The target is an Actinomycetota protein annotated as containing a gamma-glutamylcyclotransferase AIG2-like domain, and the sequence here may be just one domain of it. The site is a patch of loops and neighboring strands, and the binder is a 120-residue nanobody. All structures and outcomes below come from computer prediction, not measurement, so real binding may differ.

Target sequence: MTRLAVFAYGSLASMASAERTLERPVPNAGLARLTGWRRRWSQARDNLRSEKTFARADDGTVPPHCLGLNIERSADPGPNGVLIEIAEDELDRLGVREMRYDRIDVTAEIATEGRLEFDRVFTFTAKSRNHAETPPPGAVILASYTRAVEAAFEALGPGELDLFRETTDPRPVDVVEGVLVRDQIPVGNPRDW

Starting nanobody: QVQLQESGGGSVQAGGSLRLSCVASGSGAKIKHADWYRQAPGKQRELVAGIDDDGDQYYGDFVKGRFTISRDNAKNTVYLQMDSLKPEDTAVYYCAAIVETRAGVLIYYWGHGTQVTVSS

Residues are numbered sequentially along each chain, not by an antibody scheme. On the target, the site takes in loop residues N47 to R49, D59 to V62, P64 and Q184, along with strand residues T53, V181 and R182.

In the starting model, the nanobody's CDR1 residue H33 hydrogen bonds to the backbone of target L48 and rests against R182. In CDR2, D52, D53 and D54 form salt bridges with target R49. CDR3 contributes I98, L106, I107 and Y108, which lie against the target's L48, T61, V62, P64, V181 and R182. Each variant is built on the running best and compared with it, beginning with this design.

What happens when a CDR3 tyrosine becomes a serine? Y108S is a poorer predicted binder. The nanobody's Y108 lies against target V181 and R182, and with serine there the model cannot place the binder with confidence. Serine keeps a hydroxyl but has no ring, so a likely cause is the loss of a broad surface that can cover a valine and the long stem of an arginine.

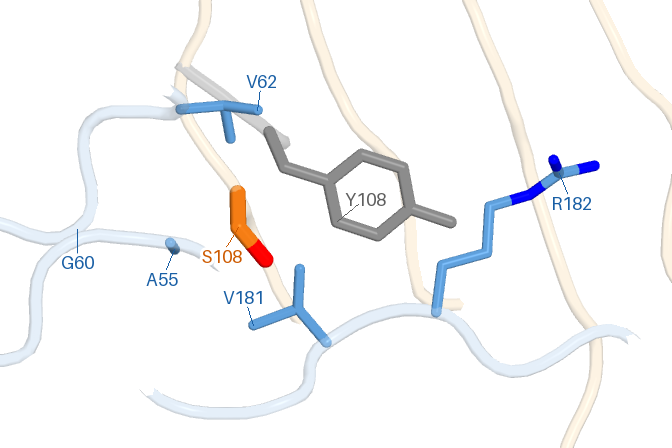
Y108S near target V62, V181 and R182, with the old side chain in gray, the new one in orange and the target's residues in blue. Here and below, any dashes link polar atoms that lie close in one sampled model; a bond that most other predictions lack is treated as absent in the text.

How does an acid fare at the same position? Y108D is predicted to bind far worse, again without a dependable pose. On paper, aspartate could pair with target R182. But it is short, costly to strip of water and a poor neighbor for V181, which suggests that an opposite charge cannot stand in for the ring's packing.

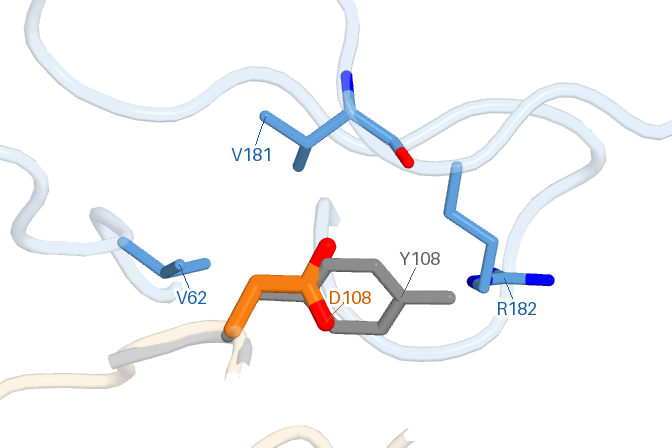
Y108D laid onto the earlier design's pose, beside target V62, V181 and R182.

What about removing a single carbon elsewhere in CDR3? I98V underperforms badly in silico. The binder's I98 packs against target L48, and the valine variant has no reliable docking to inspect. Valine is also hydrophobic and branched, so the extra reach of isoleucine may be needed to meet L48 or to support the CDR3 loop itself.

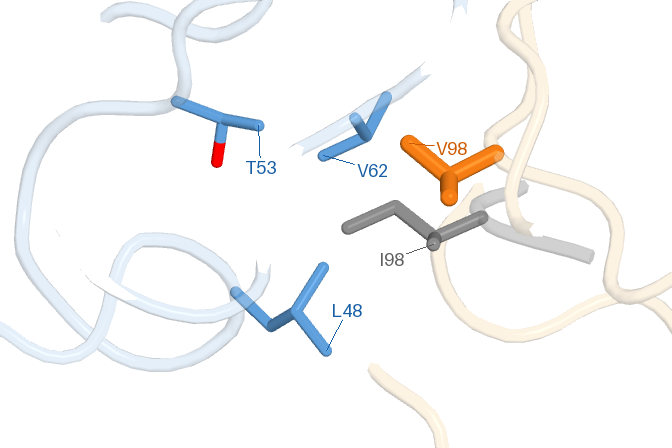
I98V with target L48, T53 and V62.

What do new charges across CDR2 and CDR3 do? D54K/Y58R/L106E is predicted to diminish binding sharply, and its placement is uncertain. In the running best, binder D54 pairs with target R49, Y58 grazes Q184, and L106 nestles against L48, V62 and P64 while its backbone hydrogen bonds to that of V62. Lysine could be repelled by R49, and glutamate brings charge to a greasy patch. Both are plausible costs, but neither they nor Y58R can be singled out.

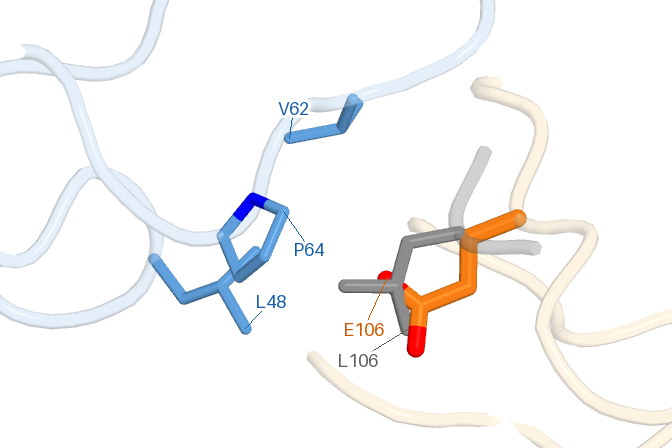
The L106E substitution with target L48, V62 and P64.

And if the new charges are positive and confined to CDR3? I98V/L106K/Y108R is a much poorer predicted binder, with no trustworthy pose. It alters the binder's contacts with target L48, V62, P64, V181 and R182 all at once. I98V is already very damaging alone, so this variant says little about the lysine or arginine individually.

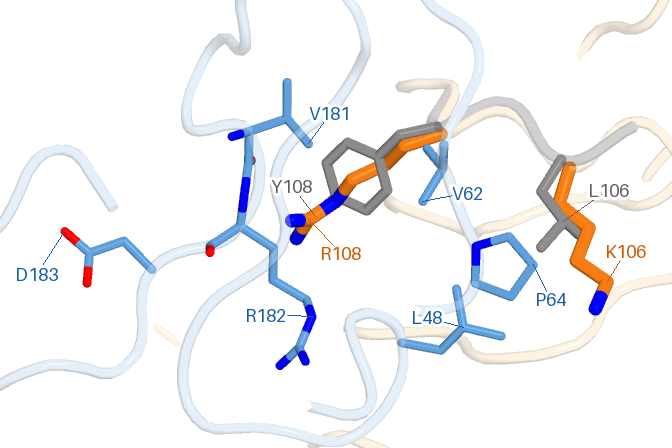
L106K and Y108R laid onto the earlier design's pose, with target L48, V62, P64, V181 and R182.

What comes of combining a longer acid, a ring and an arginine? D54E/L106F/Y108R is predicted to bind worse, and the model settles on no firm arrangement. Glutamate retains the charge facing target R49, and phenylalanine keeps binder position 106 hydrophobic. Y108R, which swaps a ring for a positive charge beside target R182, is a reasonable suspect, though it is not tested alone. The starting design remains the running best.

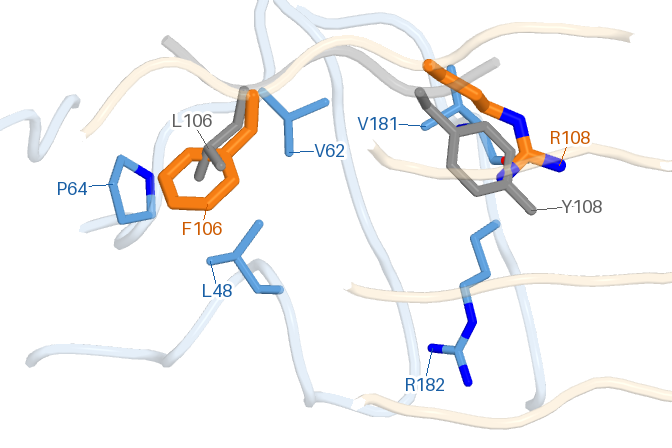
L106F and Y108R with target L48, V62, P64, V181 and R182.

How much does the aspartate in CDR1 matter? D35A leaves predicted binding about the same. The binder's D35 only brushes target R182 and Q184, and alanine makes no consistent contact. Elsewhere, binder Y108 gains a backbone hydrogen bond with target G60, while L106 loses its packing against L48. These shifts may offset each other, and the substitution is not kept.

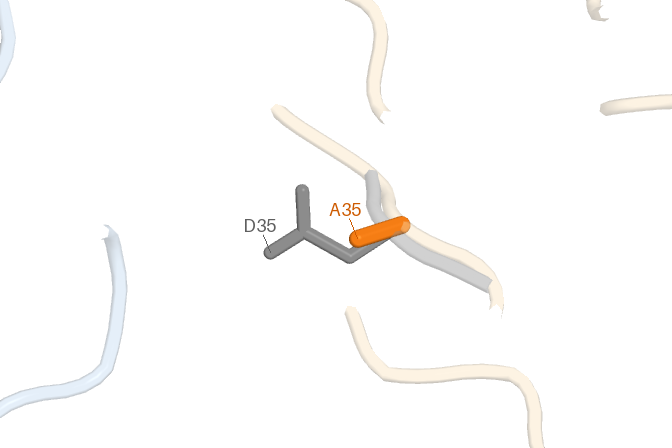
D35A with the old binder laid onto the new pose, where no target residue is close enough to be drawn.

What does a tyrosine do in place of the CDR3 leucine? L106Y is predicted to boost binding greatly and becomes the running best. Like leucine, Y106 packs against target L48 and P64 and keeps the backbone hydrogen bond with V62, although its packing on V62 drops out in this model. With no new partners, the contacts alone do not explain so large a gain. One possibility is that a flat ring covers the leucine and proline more fully, as aromatic side chains often sit well against proline.

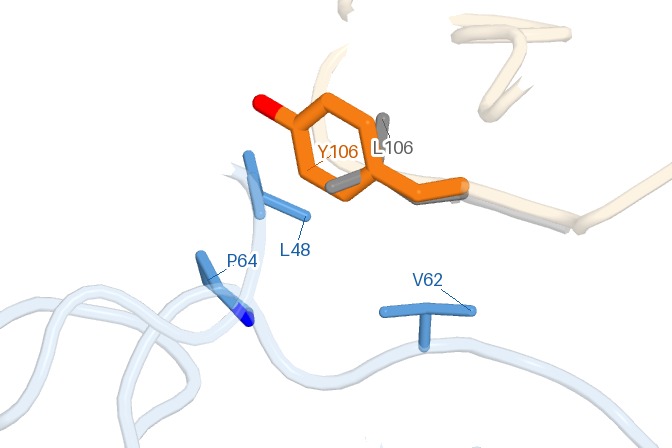
L106Y with target L48, V62 and P64.

What about exchanging one polar residue for another in CDR2? Q57T makes no appreciable difference in silico. Neither glutamine nor threonine at binder position 57 holds a lasting contact with the target, so there is probably little to gain or lose. Q57 stays.

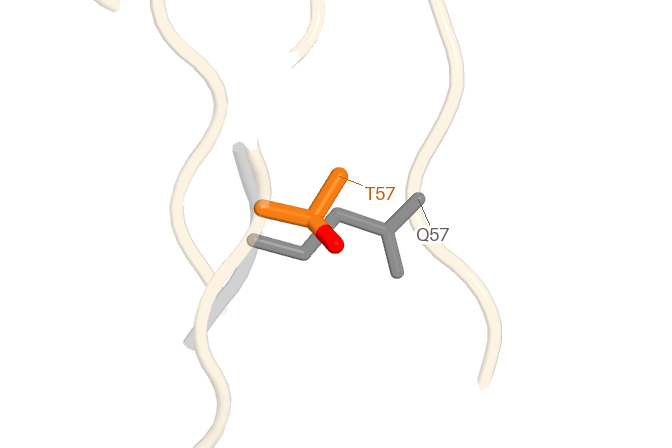
Q57T, with no target residue near enough to be drawn.

How does threonine compare with the CDR1 histidine? H33T is a better predicted binder and is carried forward. In the Y106 design, binder H33 leans on target R182 but no longer makes the hydrogen bond to the L48 backbone seen at the start. T33 gives up the R182 contact and restores that bond. A compact hydroxyl-bearing side chain may simply meet this backbone more comfortably than a histidine ring does.

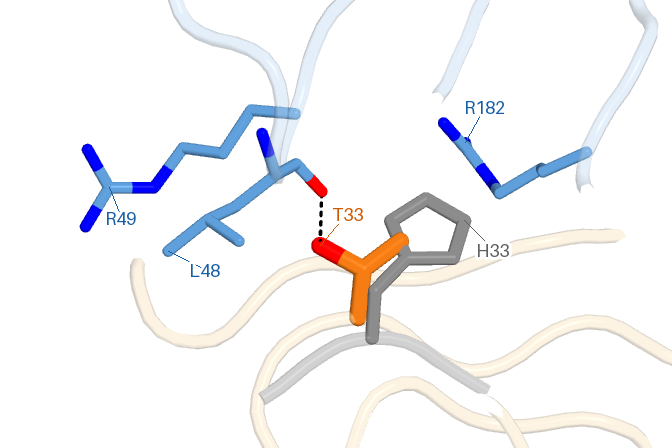
H33T with target L48, R49 and R182.

What happens with a ring at the next position along from Y106? I107F is predicted to bind about as well as the running best. The binder's I107 touches target T61, and phenylalanine extends that contact to G60. Meanwhile, framework residue Y37 gains a hydrogen bond to target Q184, and binder Y58 loses its packing there. The contacts shift without a clear benefit, so the variant is set aside.

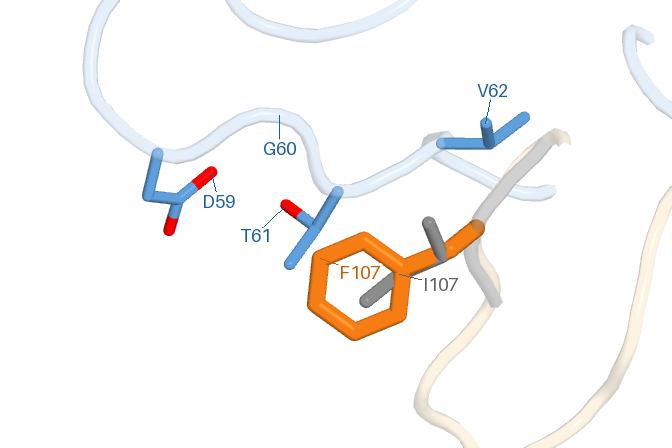
I107F beside the target loop from D59 to V62.

And the same phenylalanine together with changes in CDR1 and CDR2? K32I/D54Y/I107F outperforms the running best in silico, and all three substitutions are kept. Binder K32 has no stable contact, whereas I32 packs against target L48 and R49. D54, which by now only skims R49, gives way to a tyrosine that lies against it. F107 again covers G60 and T61, with the same exchange of Y58 for Y37 at target Q184.

Since I107F alone is neutral, the gain probably involves K32I, D54Y or both, though their shares cannot be separated. An arginine offers a carbon stem and a flat end for packing as well as a charge, and removing the lysine may also ease repulsion near R49.

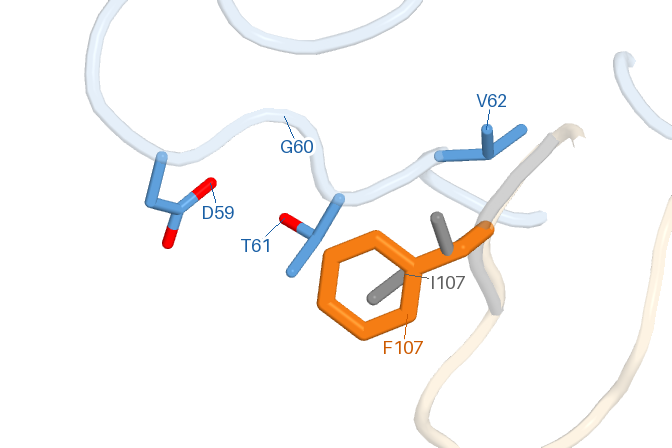
The I107F substitution from K32I/D54Y/I107F, with target D59, G60, T61 and V62.

What part does the hydroxyl of Y108 play? Y108F leaves predicted binding essentially unchanged. Phenylalanine packs against target V181 and R182 just as tyrosine does, and binder Y58 regains its contact with Q184. Set beside the serine and aspartate variants, this points to the ring as the useful part of the residue. Y108 is retained.

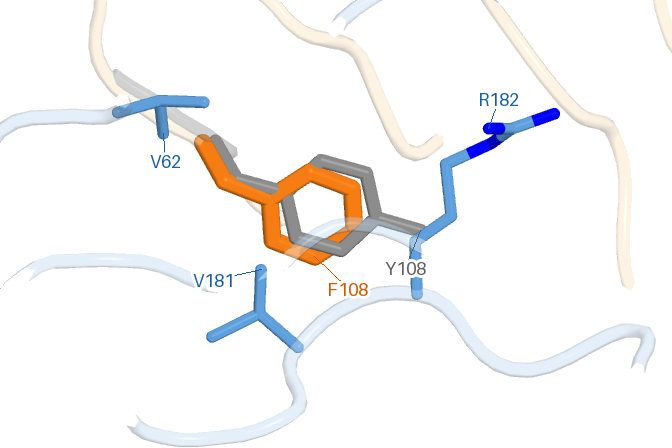
Y108F with target V62, V181 and R182.

How does leucine compare with phenylalanine at binder position 107? F107L performs about equally in silico. Leucine keeps the contact with target T61 and lets go of G60. Isoleucine, leucine and phenylalanine all appear to serve here, which suggests the G60 contact adds little. The running best keeps F107.

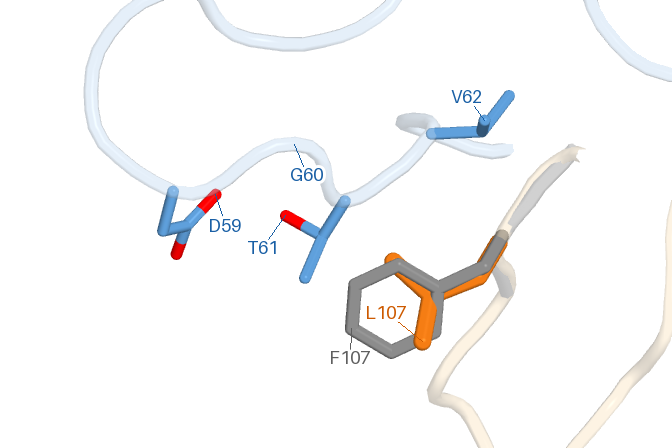
F107L beside target D59, G60, T61 and V62.

And what part does the hydroxyl of Y106 play? Y106F is a comparable predicted binder and is not adopted. In this background, both rings pack against target L48, V62 and P64, and both residues make the backbone hydrogen bond with V62. The advantage over leucine therefore seems to come from the ring. It also makes L106F an unlikely cause of the setback with D54E/L106F/Y108R, although the backgrounds differ.

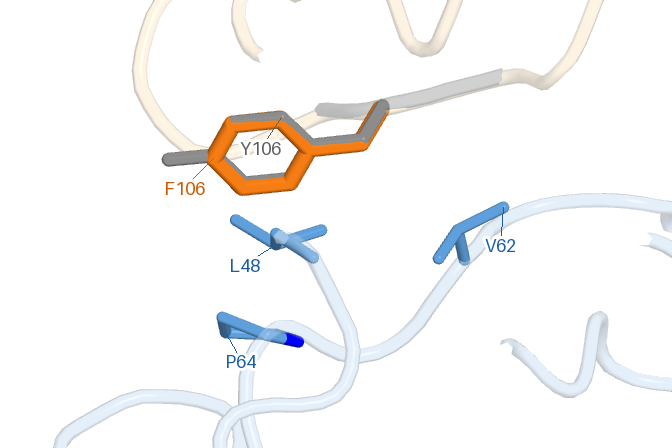
Y106F with target L48, V62 and P64.

The best design overall carries K32I/H33T/D54Y/L106Y/I107F. It is predicted to bind far better than the starting nanobody, and its interface is modelled with confidence.

Final nanobody: QVQLQESGGGSVQAGGSLRLSCVASGSGAKIITADWYRQAPGKQRELVAGIDDYGDQYYGDFVKGRFTISRDNAKNTVYLQMDSLKPEDTAVYYCAAIVETRAGVYFYYWGHGTQVTVSS

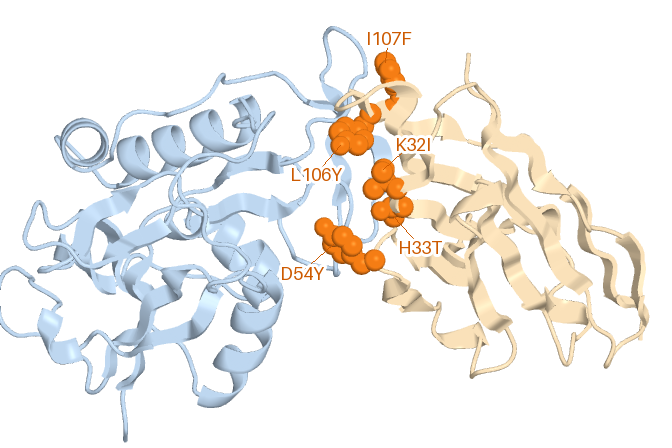
The whole final complex, with the target in pale blue, the binder in pale orange and the side chains that differ from the start as orange spheres.

For this target, the predictions favor a binder anchored by CDR3 packing. Position 106 does best with an aromatic ring over target L48, V62 and P64, and its backbone paired with V62. Position 108 calls for a ring against V181 and R182, and either tyrosine or phenylalanine serves at both positions. Isoleucine is preferred to valine at 98, where it meets L48 and T53 in the final model, while 107 accepts several hydrophobic side chains against T61.

Around target L48 and R49, the predictions favor threonine at binder position 33 for its hydrogen bond to the L48 backbone. I32 and Y54 are favored as part of a set, flanking R49 along with D52 while D53 supplies a salt bridge. Binder D35, Y37, L47 and Y58 complete the modelled interface at R182 and Q184, though D35 was dispensable in the starting design.

The changes to avoid, on these predictions, are shortening I98 and replacing the ring at 108 with a small polar or acidic residue. Charges at 106, arginine at 108 and lysine at 54 also look unpromising, with the caveat that each appears only alongside other substitutions.